Designing a minibinder for a DUF86 domain-containing protein

The target is a DUF86 domain-containing protein from Catenovulum.

Target sequence: MTDGLKLYLNEVQSHIASNLTQLEELREDILNQNFRPRDYRATERLLQLSTEACIGLAKHLTKKIQKVAASDAYQAFKILAENNFITLEELAEWRKIIGMRNSLVHDYLNIDLQVLEQILINQKYLTLSDFTNKAIHILK

Starting binder: MAEALRIADAMVDIADDAVDNGSSSEYYLEIIQVLEIFIRLLEAAANSDENDEDEKETFRWIARILRALKEWLKEVIEEEEEEQ

Co-folded model of the target and the binder:
Amino acid sequence: MTDGLKLYLNEVQSHIASNLTQLEELREDILNQNFRPRDYRATERLLQLSTEACIGLAKHLTKKIQKVAASDAYQAFKILAENNFITLEELAEWRKIIGMRNSLVHDYLNIDLQVLEQILINQKYLTLSDFTNKAIHILK
Amino acid sequence: MAEALRIADAMVDIADDAVDNGSSSEYYLEIIQVLEIFIRLLEAAANSDENDEDEKETFRWIARILRALKEWLKEVIEEEEEEQ
């Protein structure tokens, strides 16, 4: 592992761990009916940043496997599935996550508030933290 | 904010590839110049009243990543000069 990638992975690992803690606190807030309008923005930003980190990590993993960077976000995860780093069920979930992320980037509109609530209540954000931890462990 | 992280990830990849391929110190200096431009943009965003405190903190964090990468490339240049 190169020194530049090592520096990046350490920073991402620390920051995404903090993001997970904040998402857990937001989940407790929504479950306790203590969720304010600004908490939706915080949730969206944490999810967006964590998703981008996962996409970047997936591209680094695919480069390690095949020596050539993946052409786009979905292609990176598809290559990971072909090499048994994720299951086909996990790949289908990443297709949905990337689709949602692409809509946010192009549309500049927020995620449906009900969808954000369900991501928190059902702990769907754990997909992001689980992948981040697995990818960083493999890359280090 | 997400775009800033994507840029940082790309710069890590470019710098690592350059060092892994044994590129010239001139090329490392070019990468450093690009890093300096992005660092200035991120620090300006971190000080802008148009961004809330969470956004500012994220820009500061990404700027720290780019600064660490820049310092690493400077060390690579210095090590190559010492090996002459």

Every structure and outcome here is a computed prediction, not a measurement.

1. The first variant swaps binder leucine 5 to isoleucine and aspartate 52 to glutamate, and the predicted effect is strongly unfavorable. Leu5 rests against target Leu49, Glu52 and Ala53, whereas the β-branched isoleucine keeps only Leu49. Binder residue 52 also loses its salt bridge to target Arg45. The starting design remains the reference.

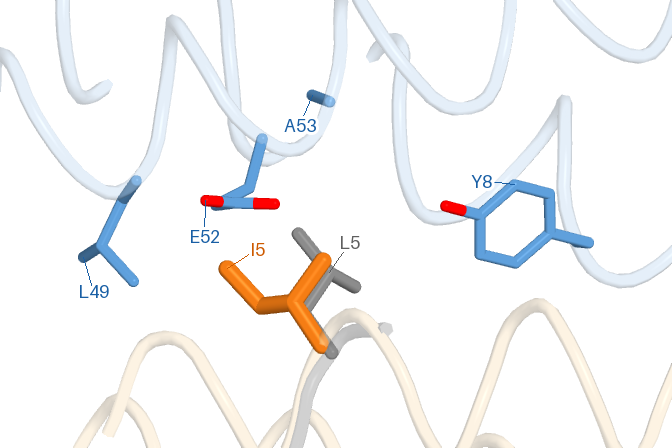
Leucine 5 to isoleucine near target Leu49, Glu52 and Ala53, with the old side chain gray, the new orange and target residues blue. These views use one predicted model apiece and draw its polar contacts as dashes; a bond that most other predictions lack is treated as absent in the text.

2. For predicted binding, aspartate 16 to valine with isoleucine 65 to threonine is detrimental. Valine touches target Leu5 but cannot make the aspartate's hydrogen bonds to target Thr2 and the Gly4 backbone. Threonine keeps its neighbors, though binder Trp61 loses its hydrogen bond to target Glu11.

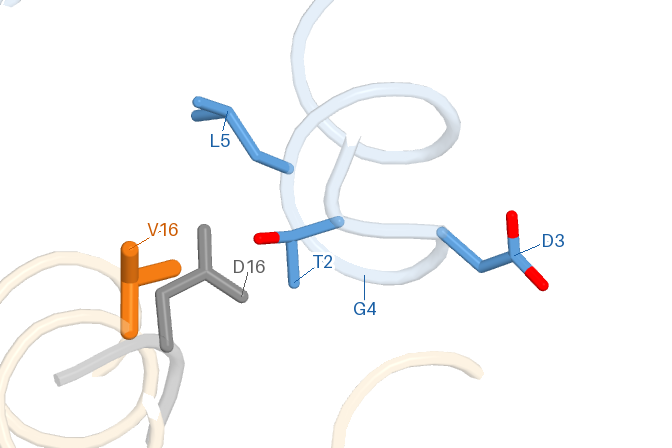
Aspartate 16 to valine near target Thr2, Gly4 and Leu5.

3. What aspartate 16 to tyrosine and glutamate 55 to methionine do is sharply reduce predicted binding. No reliable complex emerges, so I can only infer that giving up acidic groups beside target Thr2 and Arg45 may be costly.

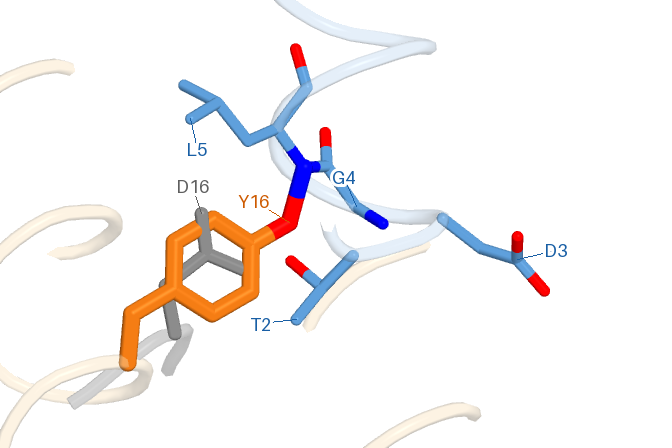
Aspartate 16 to tyrosine near target Thr2 and Gly4.

4. With aspartate 9 to glutamate and aspartate 13 to asparagine, modelled binding appears greatly diminished, and the binder's placement is uncertain. In the reference's first helix, Asp9 hydrogen-bonds to target Tyr8 and His60, and Asp13 pairs with target Lys63. Lengthening one and neutralizing the other may upset that arrangement.

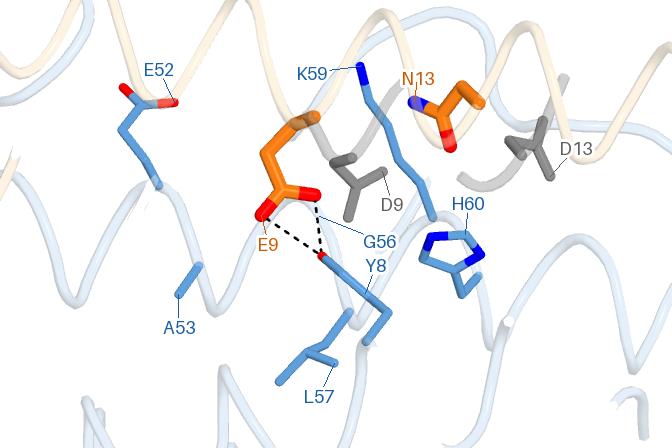
Aspartate 9 to glutamate and aspartate 13 to asparagine near target Tyr8 and His60.

5. Aspartate 52 to glutamate with glutamate 71 to lysine is predicted to be favorable. Loop residue 52 trades its salt bridge to target Arg45 for simple packing, and residue 71 has no consistent target contact before or after, so the contacts don't explain the gain. This becomes the reference, and it casts suspicion on the isoleucine in variant 1.

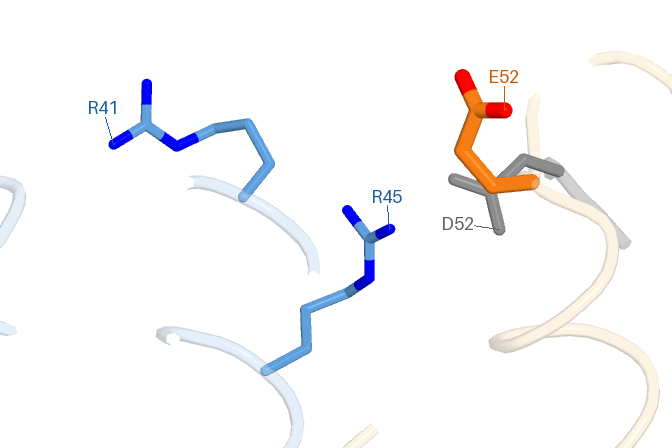
Aspartate 52 to glutamate near target Arg41 and Arg45.

6. For modelled binding, alanine 2 to glutamine with isoleucine 65 to methionine is very detrimental, leaving no dependable docking. Ala2 sits against target Glu52, and Ile65 against target Tyr8 and Glu11. Either site may lack room for a longer side chain.

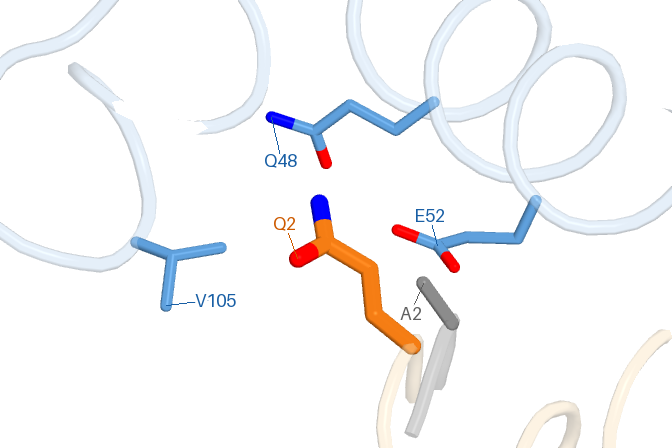
Alanine 2 to glutamine near target Gln48 and Glu52.

7. Swapping both aspartate 9 and aspartate 16 to valine greatly reduces predicted binding. The complex is too uncertain to read, but valine cannot replace the hydrogen bonds to target Tyr8 and His60 at one site, or target Thr2 at the other.

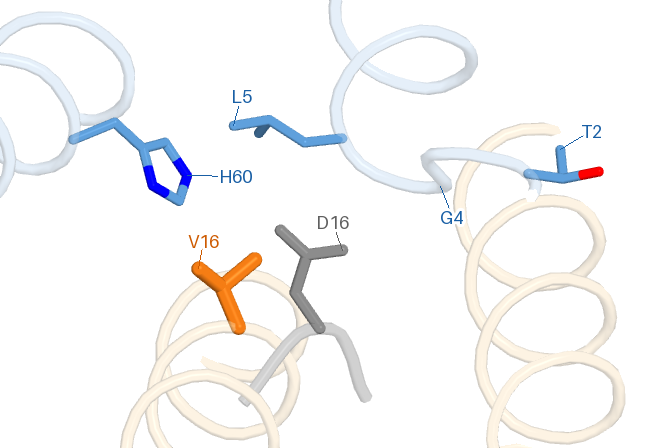
Aspartate 16 to valine near target Thr2, Leu5 and His60.

8. With arginine 6 to tyrosine and aspartate 16 to methionine, predicted binding appears much weaker, without a trustworthy placement. The swaps remove a salt bridge to target Glu52 and hydrogen bonds at the target's N-terminus, and I can't separate their effects here.

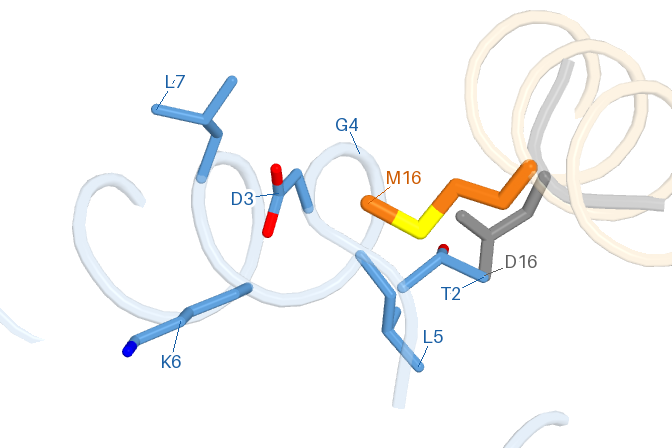
Aspartate 16 to methionine, laid onto the reference pose, near target Thr2 and Leu5.

9. Tryptophan 61 to tyrosine with isoleucine 65 to alanine has a strongly unfavorable predicted effect. Both third-helix positions keep their neighbors, but tyrosine misses the indole's hydrogen bond to target Glu11, and alanine offers target Tyr8 less hydrophobic surface. Binder Asp9 also loses its bond to target His60.

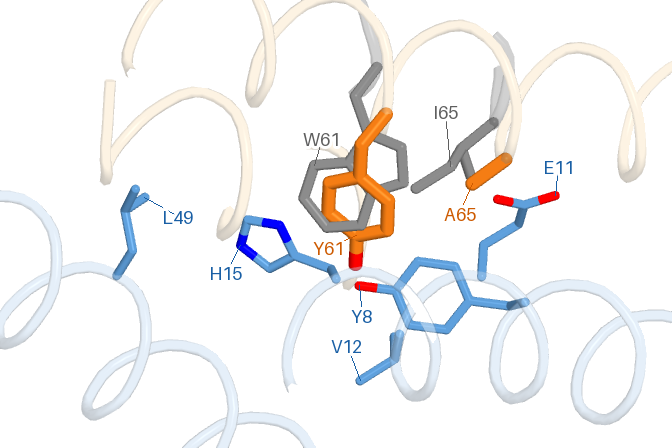
Tryptophan 61 to tyrosine and isoleucine 65 to alanine near target Tyr8, Glu11 and His15.

10. For predicted binding, glutamate 52 to proline with aspartate 54 to asparagine is highly detrimental. Proline gives up contact with target Arg45, and neutral Asn54 only grazes it where aspartate made a salt bridge. Binder Glu55 takes over the pairing, apparently without compensating, and proline may also constrain the loop.

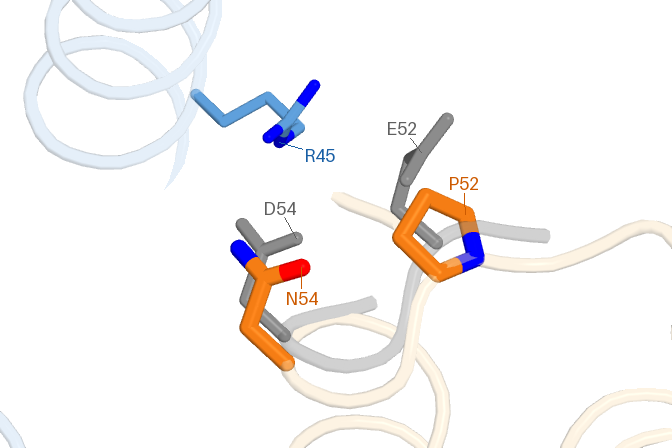
Glutamate 52 to proline and aspartate 54 to asparagine near target Arg45.

11. What leucine 5 to methionine and aspartate 9 to glutamine do is cut modelled binding steeply. Methionine keeps target Leu49 and Ala53 but loses Tyr8. Glutamine abandons target Tyr8 and His60 for the backbone of target Glu52, so both swaps withdraw from the same aromatic ring.

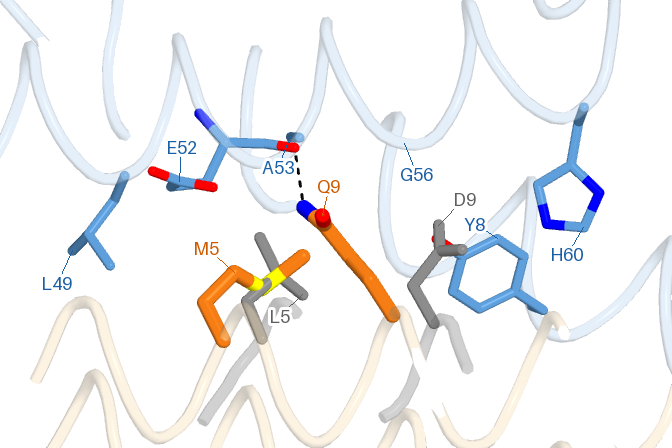
Leucine 5 to methionine and aspartate 9 to glutamine near target Tyr8, Leu49, Glu52 and His60.

12. With valine 12 to tyrosine and aspartate 16 to methionine, computed binding appears far weaker, and no convincing complex forms. Binder Val12 nestles against target Leu5 and Tyr8, where a large ring may not fit, and methionine again removes Asp16's carboxylate.

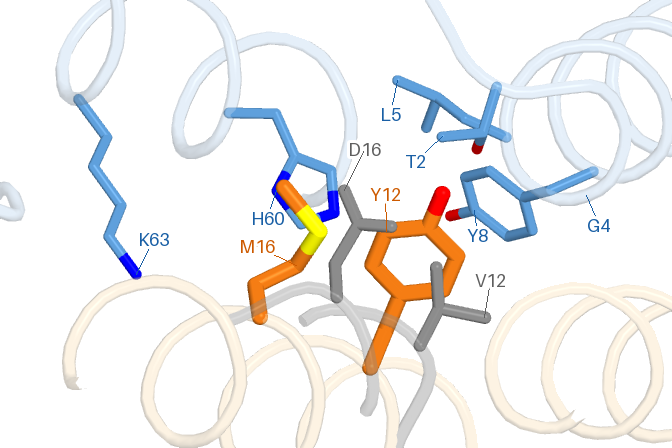
Valine 12 to tyrosine and aspartate 16 to methionine near target Thr2, Leu5 and Tyr8.

13. Aspartate 20 to glutamine with tryptophan 72 to histidine is favorable for predicted binding. Histidine keeps tryptophan's contacts with target Asp3 and Gly4, and residue 20 still only brushes the target's N-terminus. Binder Val19 now meets target Thr2, and Asp16 switches its backbone hydrogen bond from target Leu5 to Thr2. That end may seat better, though neither swap can be credited alone. This is the new reference.

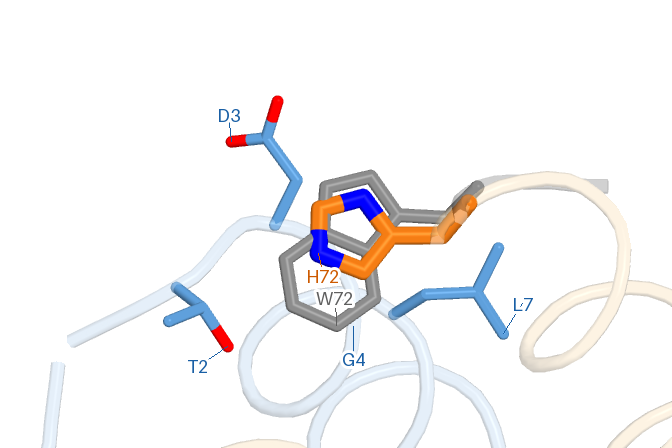
Tryptophan 72 to histidine near target Asp3 and Gly4.

14. For predicted binding, alanine 2 to methionine with histidine 72 to phenylalanine is very detrimental. Each adds a contact, methionine with target Leu49 and phenylalanine with target Thr2. But binder Trp61 lets go of target Glu11, and Asp16 loses the target Thr2 backbone, suggesting that added bulk displaces the binder.

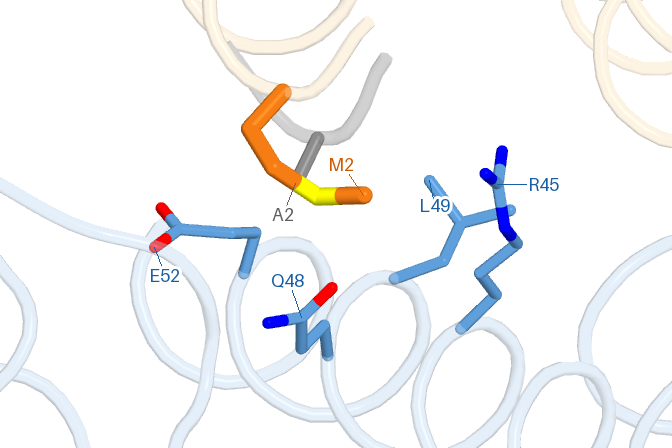
Alanine 2 to methionine near target Gln48, Leu49 and Glu52.

15. Aspartate 16 to leucine and tryptophan 61 to tyrosine leave predicted binding about as it was. The binder shifts: Leu16 lies against target His60 and Lys63 instead of Thr2 and Leu5, while Tyr61 keeps target His15 but not Glu11. New contacts may offset the lost hydrogen bonds. The reference stands.

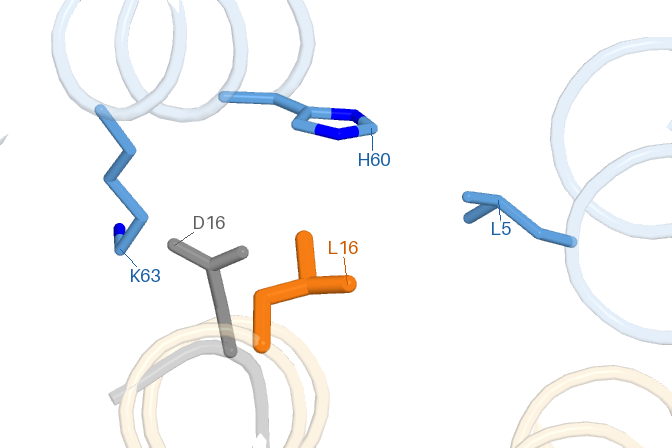
Aspartate 16 to leucine, with the old binder laid onto the new pose, near target His60 and Lys63.

16. With arginine 6 to tyrosine and histidine 72 to phenylalanine, modelled binding appears essentially unaffected, and neither is kept. Tyrosine still touches target Glu52, and losing the salt bridge may be balanced by relieving repulsion from target Arg101. Phenylalanine again adds target Thr2, so methionine looks the likelier problem in variant 14.

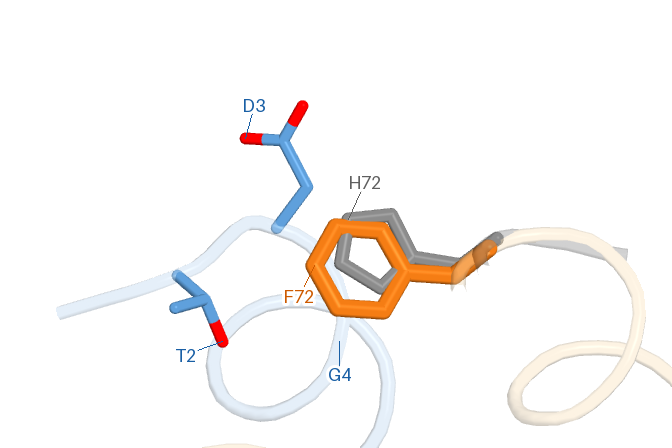
Histidine 72 to phenylalanine near target Thr2, Asp3 and Gly4.

17. Aspartate 9 to asparagine with isoleucine 65 to alanine is predicted to be strongly unfavorable. Asparagine holds target Tyr8 but loses Gly56 and His60, so matching aspartate's size seems insufficient. Alanine keeps its neighbors, but binder Trp61 again loses its hydrogen bond to target Glu11.

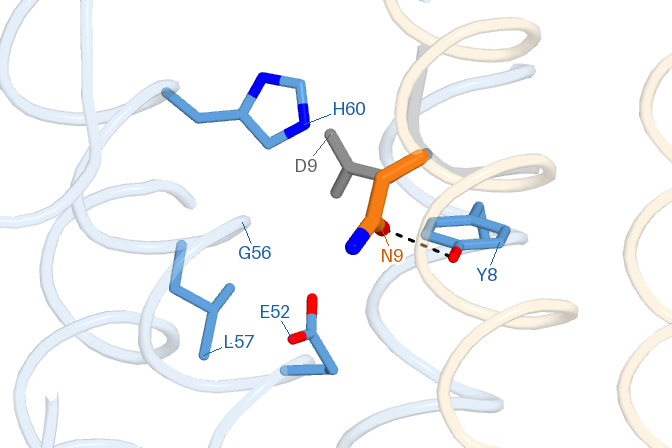
Aspartate 9 to asparagine near target Tyr8, Gly56 and His60.

18. For predicted binding, arginine 6 to tyrosine with aspartate 9 to asparagine is severely detrimental, with no reliable docking. Since Tyr6 is tolerated in variant 16, I suspect the loss of the carboxylate linking target Tyr8 and His60.

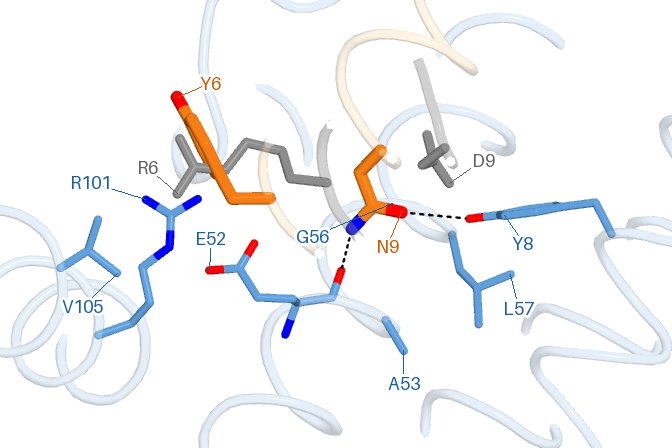
Arginine 6 to tyrosine and aspartate 9 to asparagine near target Tyr8, Glu52 and Arg101.

The best design is variant 13, carrying aspartate 20 to glutamine, aspartate 52 to glutamate, glutamate 71 to lysine and tryptophan 72 to histidine. Its interface is confidently modelled, and its predicted binding is far better than the start's.

Final binder: MAEALRIADAMVDIADDAVQNGSSSEYYLEIIQVLEIFIRLLEAAANSDENEEDEKETFRWIARILRALKKHLKEVIEEEEEEQ

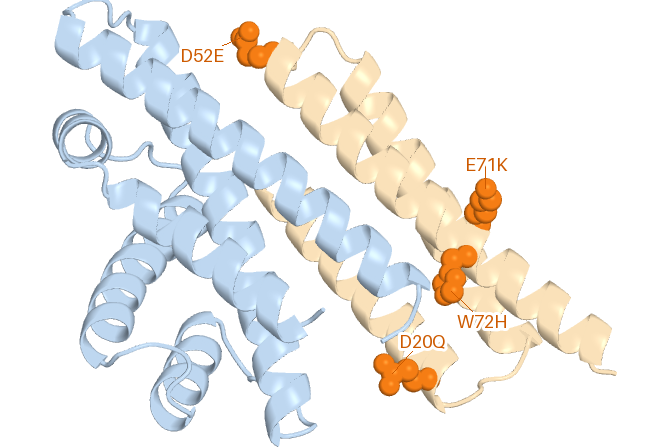
The final complex, with the target pale blue, the binder pale orange and changed side chains as orange spheres.

The predictions favor keeping the binder's core and adjusting its edges. Binder Asp9, linking target Tyr8 and His60, has the strongest case: every variant replacing it fares far worse, although always alongside another swap. Acidic binder residues also suit positions 13 and 17, facing target Lys63, and 54, facing target Arg45. Binder Asp16 caps the target's N-terminal helix, and its replacement is tolerated only with leucine, in a shifted pose.

For packing, the models favor binder Leu5 against target Leu49 and Ala53, Val12 and Ile65 against target Tyr8, and Trp61 spanning target Glu11 and His15. Binder positions 6 and 72 appear more forgiving. They argue against enlarging binder positions 2 or 12, shrinking 65, or stripping the acidic groups around target Arg45.